Interviewer: The target is a CBS domain-containing protein from Micromonosporaceae, possibly just one domain of it, and the binder is an 86-residue minibinder.

The target sequence is MTLYRSVSSSTTTGVSLGHRTLAEADHWILGLADRPRLACTHLVPVPVRHVAISLTTSGPVPPTAPELREAATAAADGECGRAVVFPGVEKLIGTLTVARIKELSAIDRVEVLGSGAAADDAPVDTREFVRPQFRAGELVLTTTPAAGGVLVPFETSTPTPCCAGH

The starting design is GKEKKEKYKKYVSKLIDFIEEFDFEDPSEVINFFIQQLSNFGLPPSFISAIEKAFSKVSNSDSPKDVLEAAKKEFVKLLRKYFLGQ

A model of the two together, with the target as the first chain:
Amino acid sequence: MTLYRSVSSSTTTGVSLGHRTLAEADHWILGLADRPRLACTHLVPVPVRHVAISLTTSGPVPPTAPELREAATAAADGECGRAVVFPGVEKLIGTLTVARIKELSAIDRVEVLGSGAAADDAPVDTREFVRPQFRAGELVLTTTPAAGGVLVPFETSTPTPCCAGH
Amino acid sequence: GKEKKEKYKKYVSKLIDFIEEFDFEDPSEVINFFIQQLSNFGLPPSFISAIEKAFSKVSNSDSPKDVLEAAKKEFVKLLRKYFLGQ
């Protein structure tokens, strides 16, 4: 028994572990034994470039190094972030309509980059890689047109680095 | 106020240096970064619209690397114009 913290409900906490890429942070988040209700990544430019994480969880959270606490606090306080884990993300498989995506998950809006709201009946090929972004308290998926009249997420998956990006 | 504007100018300069020096792997990382900065630093929401328009123009490019570099240039241009009076 090492903590005094009262555990009554999920809280949002900032975590900075020096991840260098979004893929490294994604991997860490997806490897958590206690799945968070919400997990977001944040690019932190100063004082040292890294990817910070905000977690909404009732599970244990690693302490942030003192020199990174400001970065982690900013991540936790922001109404922004790229969501890696969010309600309903596991259901976003295959091709779904915009309406269905909003029904199955916490995604509030689906937009076509530079063109505004996507039509509710528009098909989205999720490619099993859906990373919406918070914008002023709303969770927004940005898409782009692809072949065959379908939309795809604007962000694409990248391979996890096997060597330290040297 | 003047004090707040000077604080923003120093931060925005560091932000521009980061954008120009950092090797973003995907164009979406640039837009995610700007949306994050809008919320964390209190940048105006009008930047979201400008960012989306900039990405819309460059996303029609044939090269992902060219799309990325053009997007970085547009975002730096917007930051300089809006916060640094350039």

Where do they meet?

Designer: At a site mixing hydrophobic residues, such as the target's L43, L113 and F154, with charged ones, such as R49, E111 and R135. The binder's second helix supplies much of the contact, joined by helices 1 and 3 and a loop. Every structure and binding verdict here comes from computation rather than experiment.

Interviewer: Take the starting design as the reference, replaced whenever a variant beats it. Does S56->D impair binding to the target?

Designer: Yes, predicted binding is impaired. The binder's S56, in helix 3, only grazes target L113 and G114. With aspartate, the binder cannot be placed reliably, so it is only an inference that a charge is unwelcome beside that leucine.

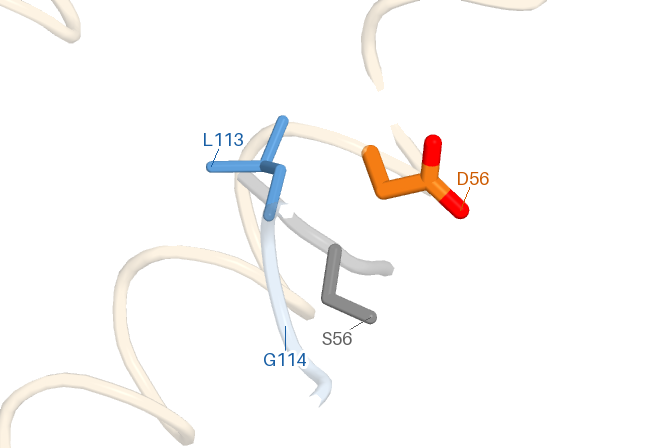
S56->D beside target L113 and G114, with the old side chain gray, the new one orange and target residues blue. In every panel, a dashed line is a polar contact in that particular model; the discussion ignores those that don't recur across predictions.

Interviewer: Is the E52->W variant predicted to strengthen or weaken binding?

Designer: Predicted to weaken it. E52, also in helix 3, lies against target L113 and forms a salt bridge with R135, despite the nearby negative charge of E111. Tryptophan gives no trustworthy pose. Losing the charge, adding a bulky ring, or both could be responsible.

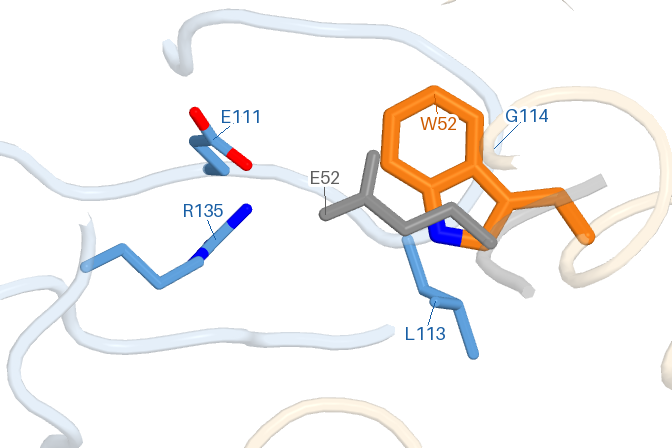
E52->W with target E111, L113, G114 and R135.

Interviewer: Is E29->F harmful or helpful to the complex?

Designer: Harmful, by prediction. E29 in helix 2 rests against target L22. A phenyl ring might seem a natural partner for leucine, but this variant's placement is too uncertain to show any such contact.

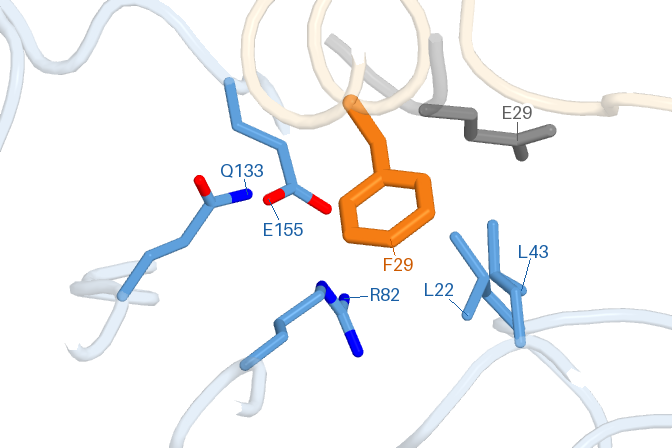
E29->F with target L22, L43, R82, Q133 and E155.

Interviewer: So if I introduce Q36->I, does binding go down?

Designer: Yes, it is expected to drop. Q36 in helix 2 touches target H42 and hydrogen-bonds to the backbone of L43. Isoleucine's side chain cannot make that bond, which may be why no dependable pose emerges.

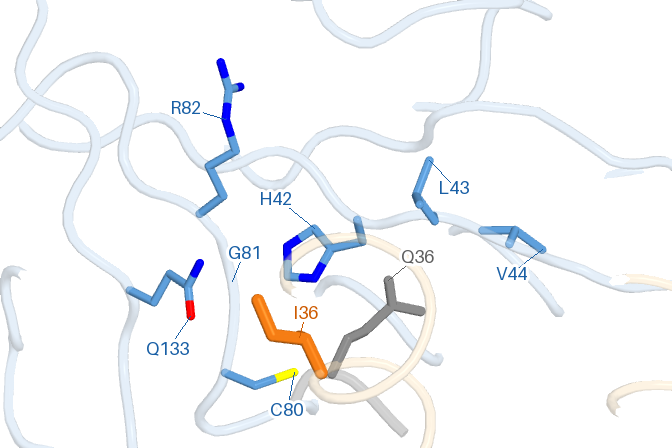
Q36->I, overlaid on the earlier design's pose, with target H42, L43, G81 and Q133.

Interviewer: Would you expect E29->L to help this binder engage the target?

Designer: No, it should hinder engagement. Where glutamate meets target L22, leucine leaves the binding arrangement unresolved. Since phenylalanine also fares worse, this position may need polarity or charge. The starting design remains the reference.

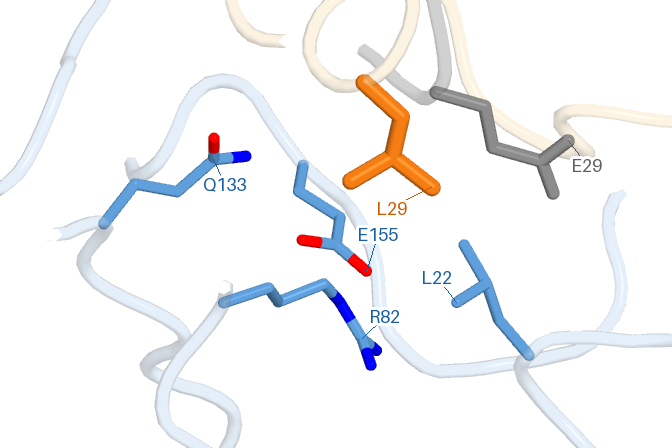
E29->L with target L22, R82, Q133 and E155.

Interviewer: How does S56->L affect the favorability of binding?

Designer: In the prediction, it goes up sharply. Leucine packs against target L113, which serine scarcely reaches. The binder also shifts, bringing its F18 onto target L43 and V44, and its E21 onto target R49. Hydrophobic packing and the new seating probably both contribute. This variant becomes the reference.

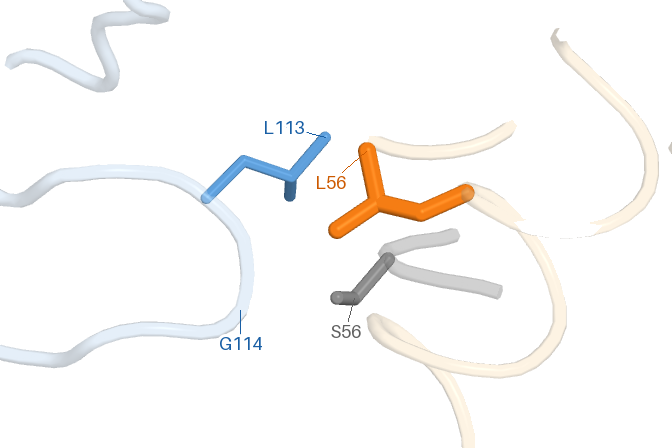
S56->L with target L113 and G114.

Interviewer: Does F18->M impair binding?

Designer: Yes, modelled binding is impaired. F18 in helix 1 spans target L43, V44, P45 and R49, whereas methionine keeps only P45. Binder E25 and Q36 also lose hydrogen bonds, though polar contacts appear elsewhere. The broad ring seems to cover this patch better than a flexible chain.

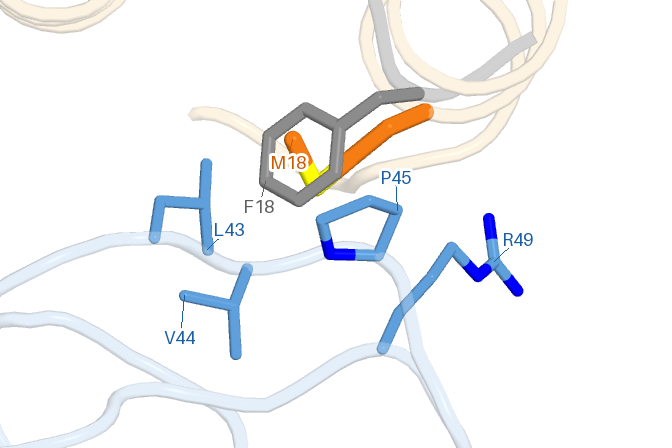
F18->M with target L43, V44, P45 and R49.

Interviewer: Is N32->L predicted to strengthen or weaken binding?

Designer: Predicted to strengthen it. N32 in helix 2 leans on target Q133. Leucine nestles against target T142, F154 and E155, while its backbone hydrogen-bonds to Q133. A nonpolar side chain plausibly suits the F154 ring. Elsewhere, binder E25 and S28 give up contacts, while E29 escapes the like charge of target E155. The mutation joins L56 in the reference.

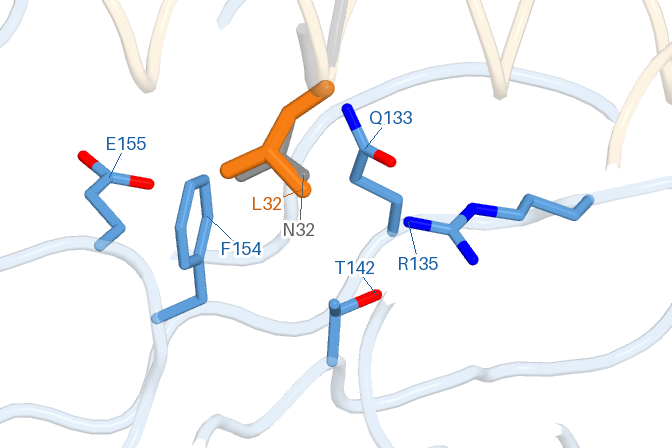
N32->L with target Q133, R135, T142, F154 and E155.

Interviewer: Is L56->N harmful or helpful?

Designer: Very harmful to the computed complex. Asparagine still touches target L113, but binder F55 loses target F154, and binder E29 again approaches target E155. Taken with serine and aspartate, this suggests that L113 prefers a hydrophobic partner at this position.

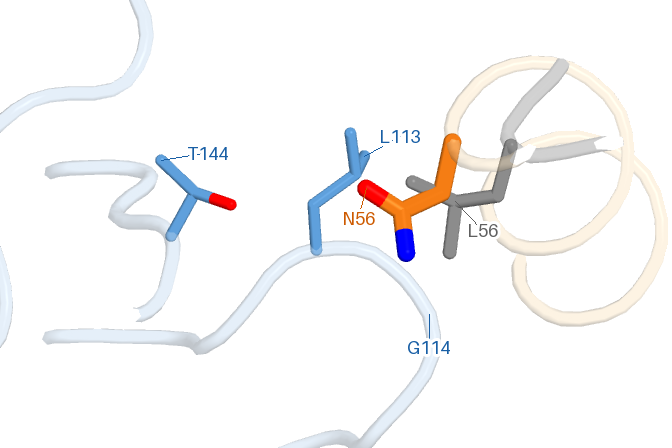
L56->N with target L113, G114 and T144.

Interviewer: If I introduce K53->G, does binding go down?

Designer: Yes, predicted binding drops. K53 only brushes target G114, and glycine makes no lasting contact, so the contacts explain little. Glycine's flexibility may unsettle helix 3, where it sits.

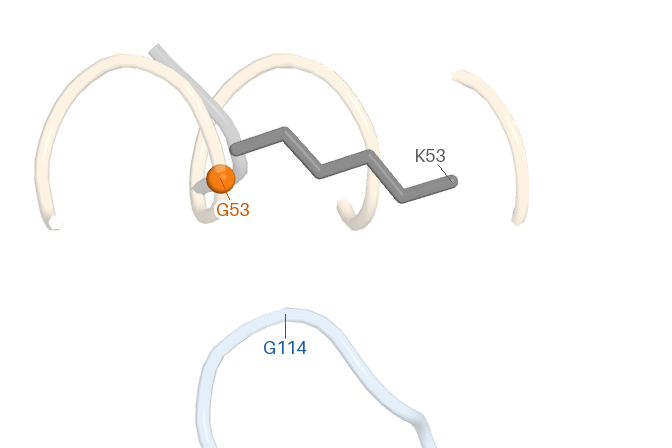
K53->G beside target G114.

Interviewer: Would you expect F22->G to help the binder engage?

Designer: Yes, it is expected to help. F22, in the loop between helices 1 and 2, lies against target L43 and R49, while glycine just skims target P45 and V46. However, binder D23 gains a backbone-to-backbone hydrogen bond with target P45 and another from its backbone to R49, as binder E21 loses its bond to that arginine. Binder F18 trades target L43 for V46. Glycine may let the loop adopt a better-fitting shape. The reference now carries G22, L32 and L56.

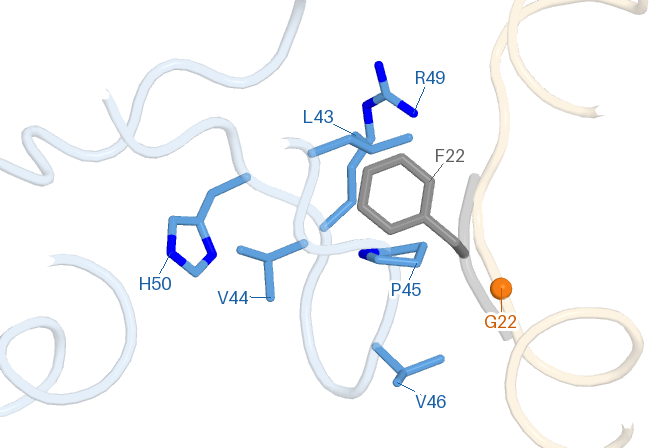
F22->G with target L43, P45, V46 and R49.

Interviewer: How is the favorability of binding affected by G22->I?

Designer: It goes down steeply in the prediction. Isoleucine reaches target R49, but binder D23 loses its packing there and its bond to target P45, and binder F18 slips from target V46 to V44. Like phenylalanine, isoleucine may restrict a backbone shape that glycine allows.

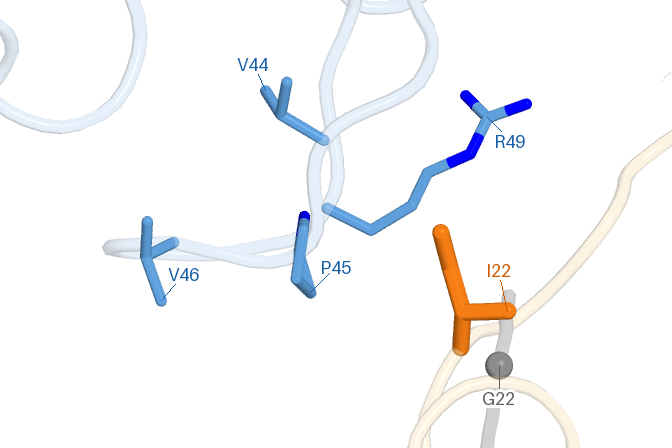
G22->I with target V44, P45, V46 and R49.

Interviewer: Does D26->S impair binding?

Designer: Yes, predicted binding is badly impaired. Neither residue at this loop position keeps in contact with the target, so the effect looks indirect. Binder D23 and F24 lose their hold on target P45, and binder F18 moves from target V46 to L43 and R49. Aspartate may help organize the loop leading into helix 2.

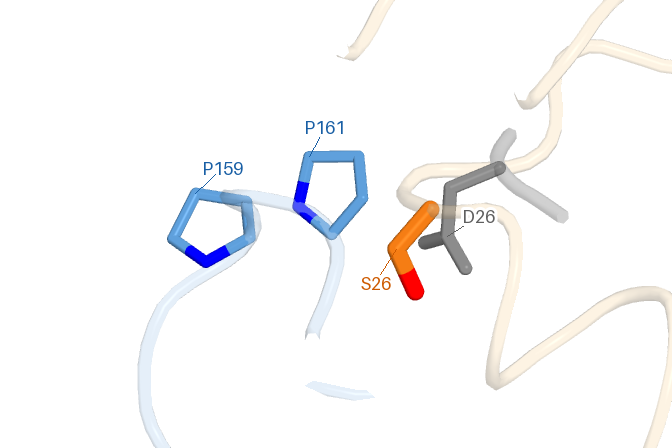
D26->S with target P159 and P161.

Interviewer: Is E52->Q predicted to strengthen or weaken binding?

Designer: Predicted to weaken it greatly. In this reference, E52 sits against target L113 and G114 and hydrogen-bonds to the G114 backbone. Glutamine would remove any repulsion from target E111, yet it yields no reliable pose. Since its size is similar, and tryptophan also does worse, the negative charge appears to matter.

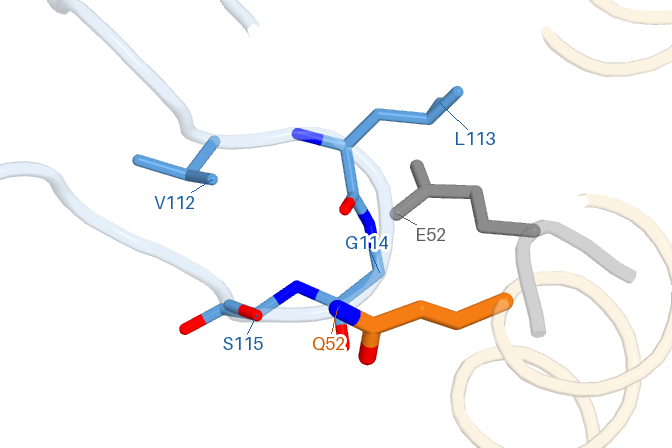
E52->Q, overlaid on the earlier design's pose, with target V112, L113, G114 and S115.

Interviewer: Is F55->I harmful or helpful to the complex?

Designer: Strongly harmful, as modelled. F55 in helix 3 bridges target L113 and F154, and isoleucine holds neither. The binder shifts, and its F18 and D23 lose contacts too. The shorter, branched side chain probably lacks the ring's reach, so hydrophobicity alone seems insufficient.

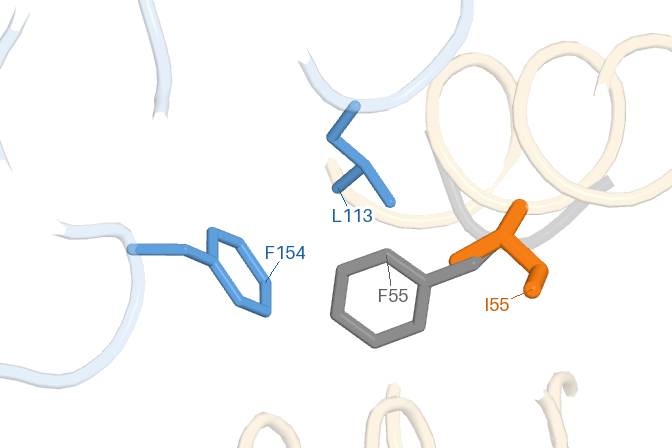
F55->I with target L113 and F154.

Interviewer: So if I introduce P45->E in the binder, does binding go down?

Designer: Yes, it is predicted to drop a long way. The binder's own P45, in helix 3, has no persistent target contact, while glutamate brings a negative charge near target E111. Binder D23 also lets go of target P45 and R49. Repulsion could be the cause, as could losing proline's rigidity.

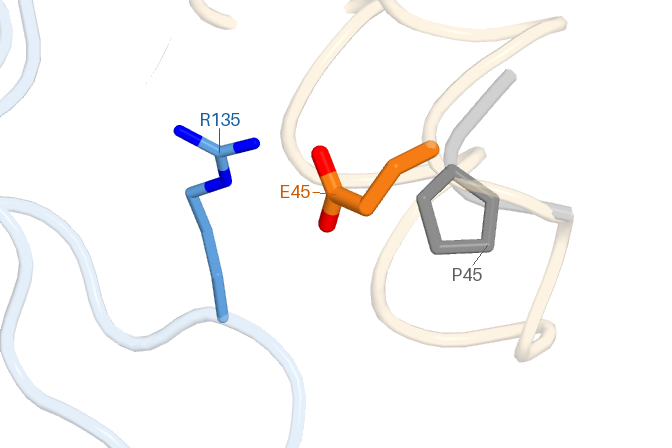
Binder P45->E with target R135.

Interviewer: Would you expect N40->R to help engagement?

Designer: No, it is expected to hinder it severely. N40 in helix 2 hydrogen-bonds to the backbone of target A136, whereas arginine merely grazes target C80. The binder moves, and its D23 loses contacts. A short amide seems to fit here better than a long, charged chain.

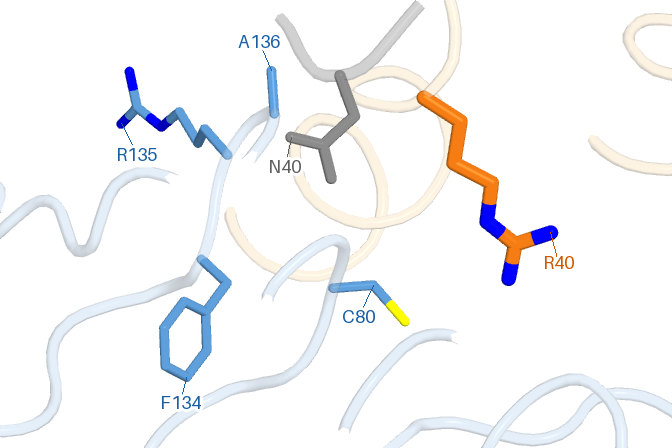
N40->R with target C80, F134, R135 and A136.

Interviewer: How does E25->Y affect the favorability of binding?

Designer: Computed favorability goes down markedly. E25 in the loop touches target T21 and forms a salt bridge with R49. Tyrosine keeps only T21, and binder D23 and F24 lose their contacts with target P45. The charge pair probably helps anchor the whole loop.

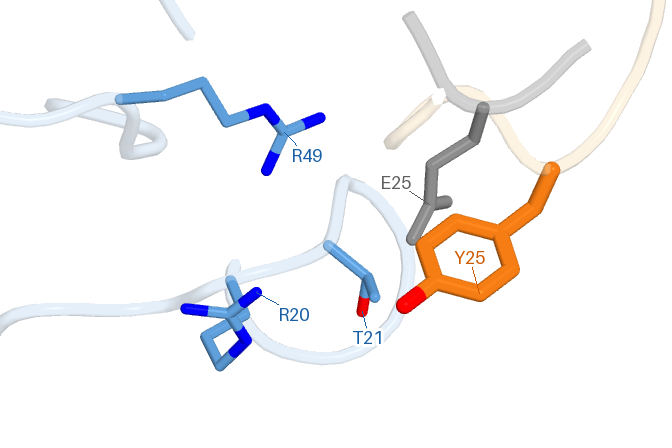
E25->Y with target R20, T21 and R49.

Interviewer: Which design comes out best overall?

Designer: The one carrying F22->G, N32->L and S56->L. It is predicted to bind far better than the start, and its interface is modelled with confidence.

Its sequence is GKEKKEKYKKYVSKLIDFIEEGDFEDPSEVILFFIQQLSNFGLPPSFISAIEKAFLKVSNSDSPKDVLEAAKKEFVKLLRKYFLGQ

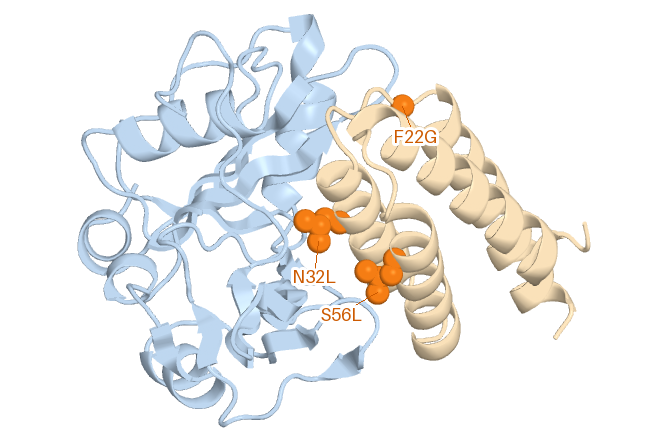
The whole final complex, with the target pale blue, the binder pale orange and the side chains that differ from the start as orange spheres.

Interviewer: What does this target want from a binder?

Designer: The predictions favor hydrophobic cover for target L113 and F154, with leucines at binder positions 32 and 56 and phenylalanine at 55 spanning both. At binder position 18, they prefer phenylalanine to methionine.

Around that core, they favor specific polar partners. The binder's amides Q36 and N40 and its acidic E52 bond to the target backbone, while its E25 and E29 pair with target R49. In the loop, glycine at 22 appears to let binder D23 bond backbone to backbone with target P45.

They argue against polar residues at binder position 56, hydrophobic replacements at 29 or 36, bulk at 22, arginine at 40, and removing the charge at 25 or 52. They also favor keeping the binder's D26, P45 and K53, where mutations cost predicted binding even though those residues touch the target little or not at all.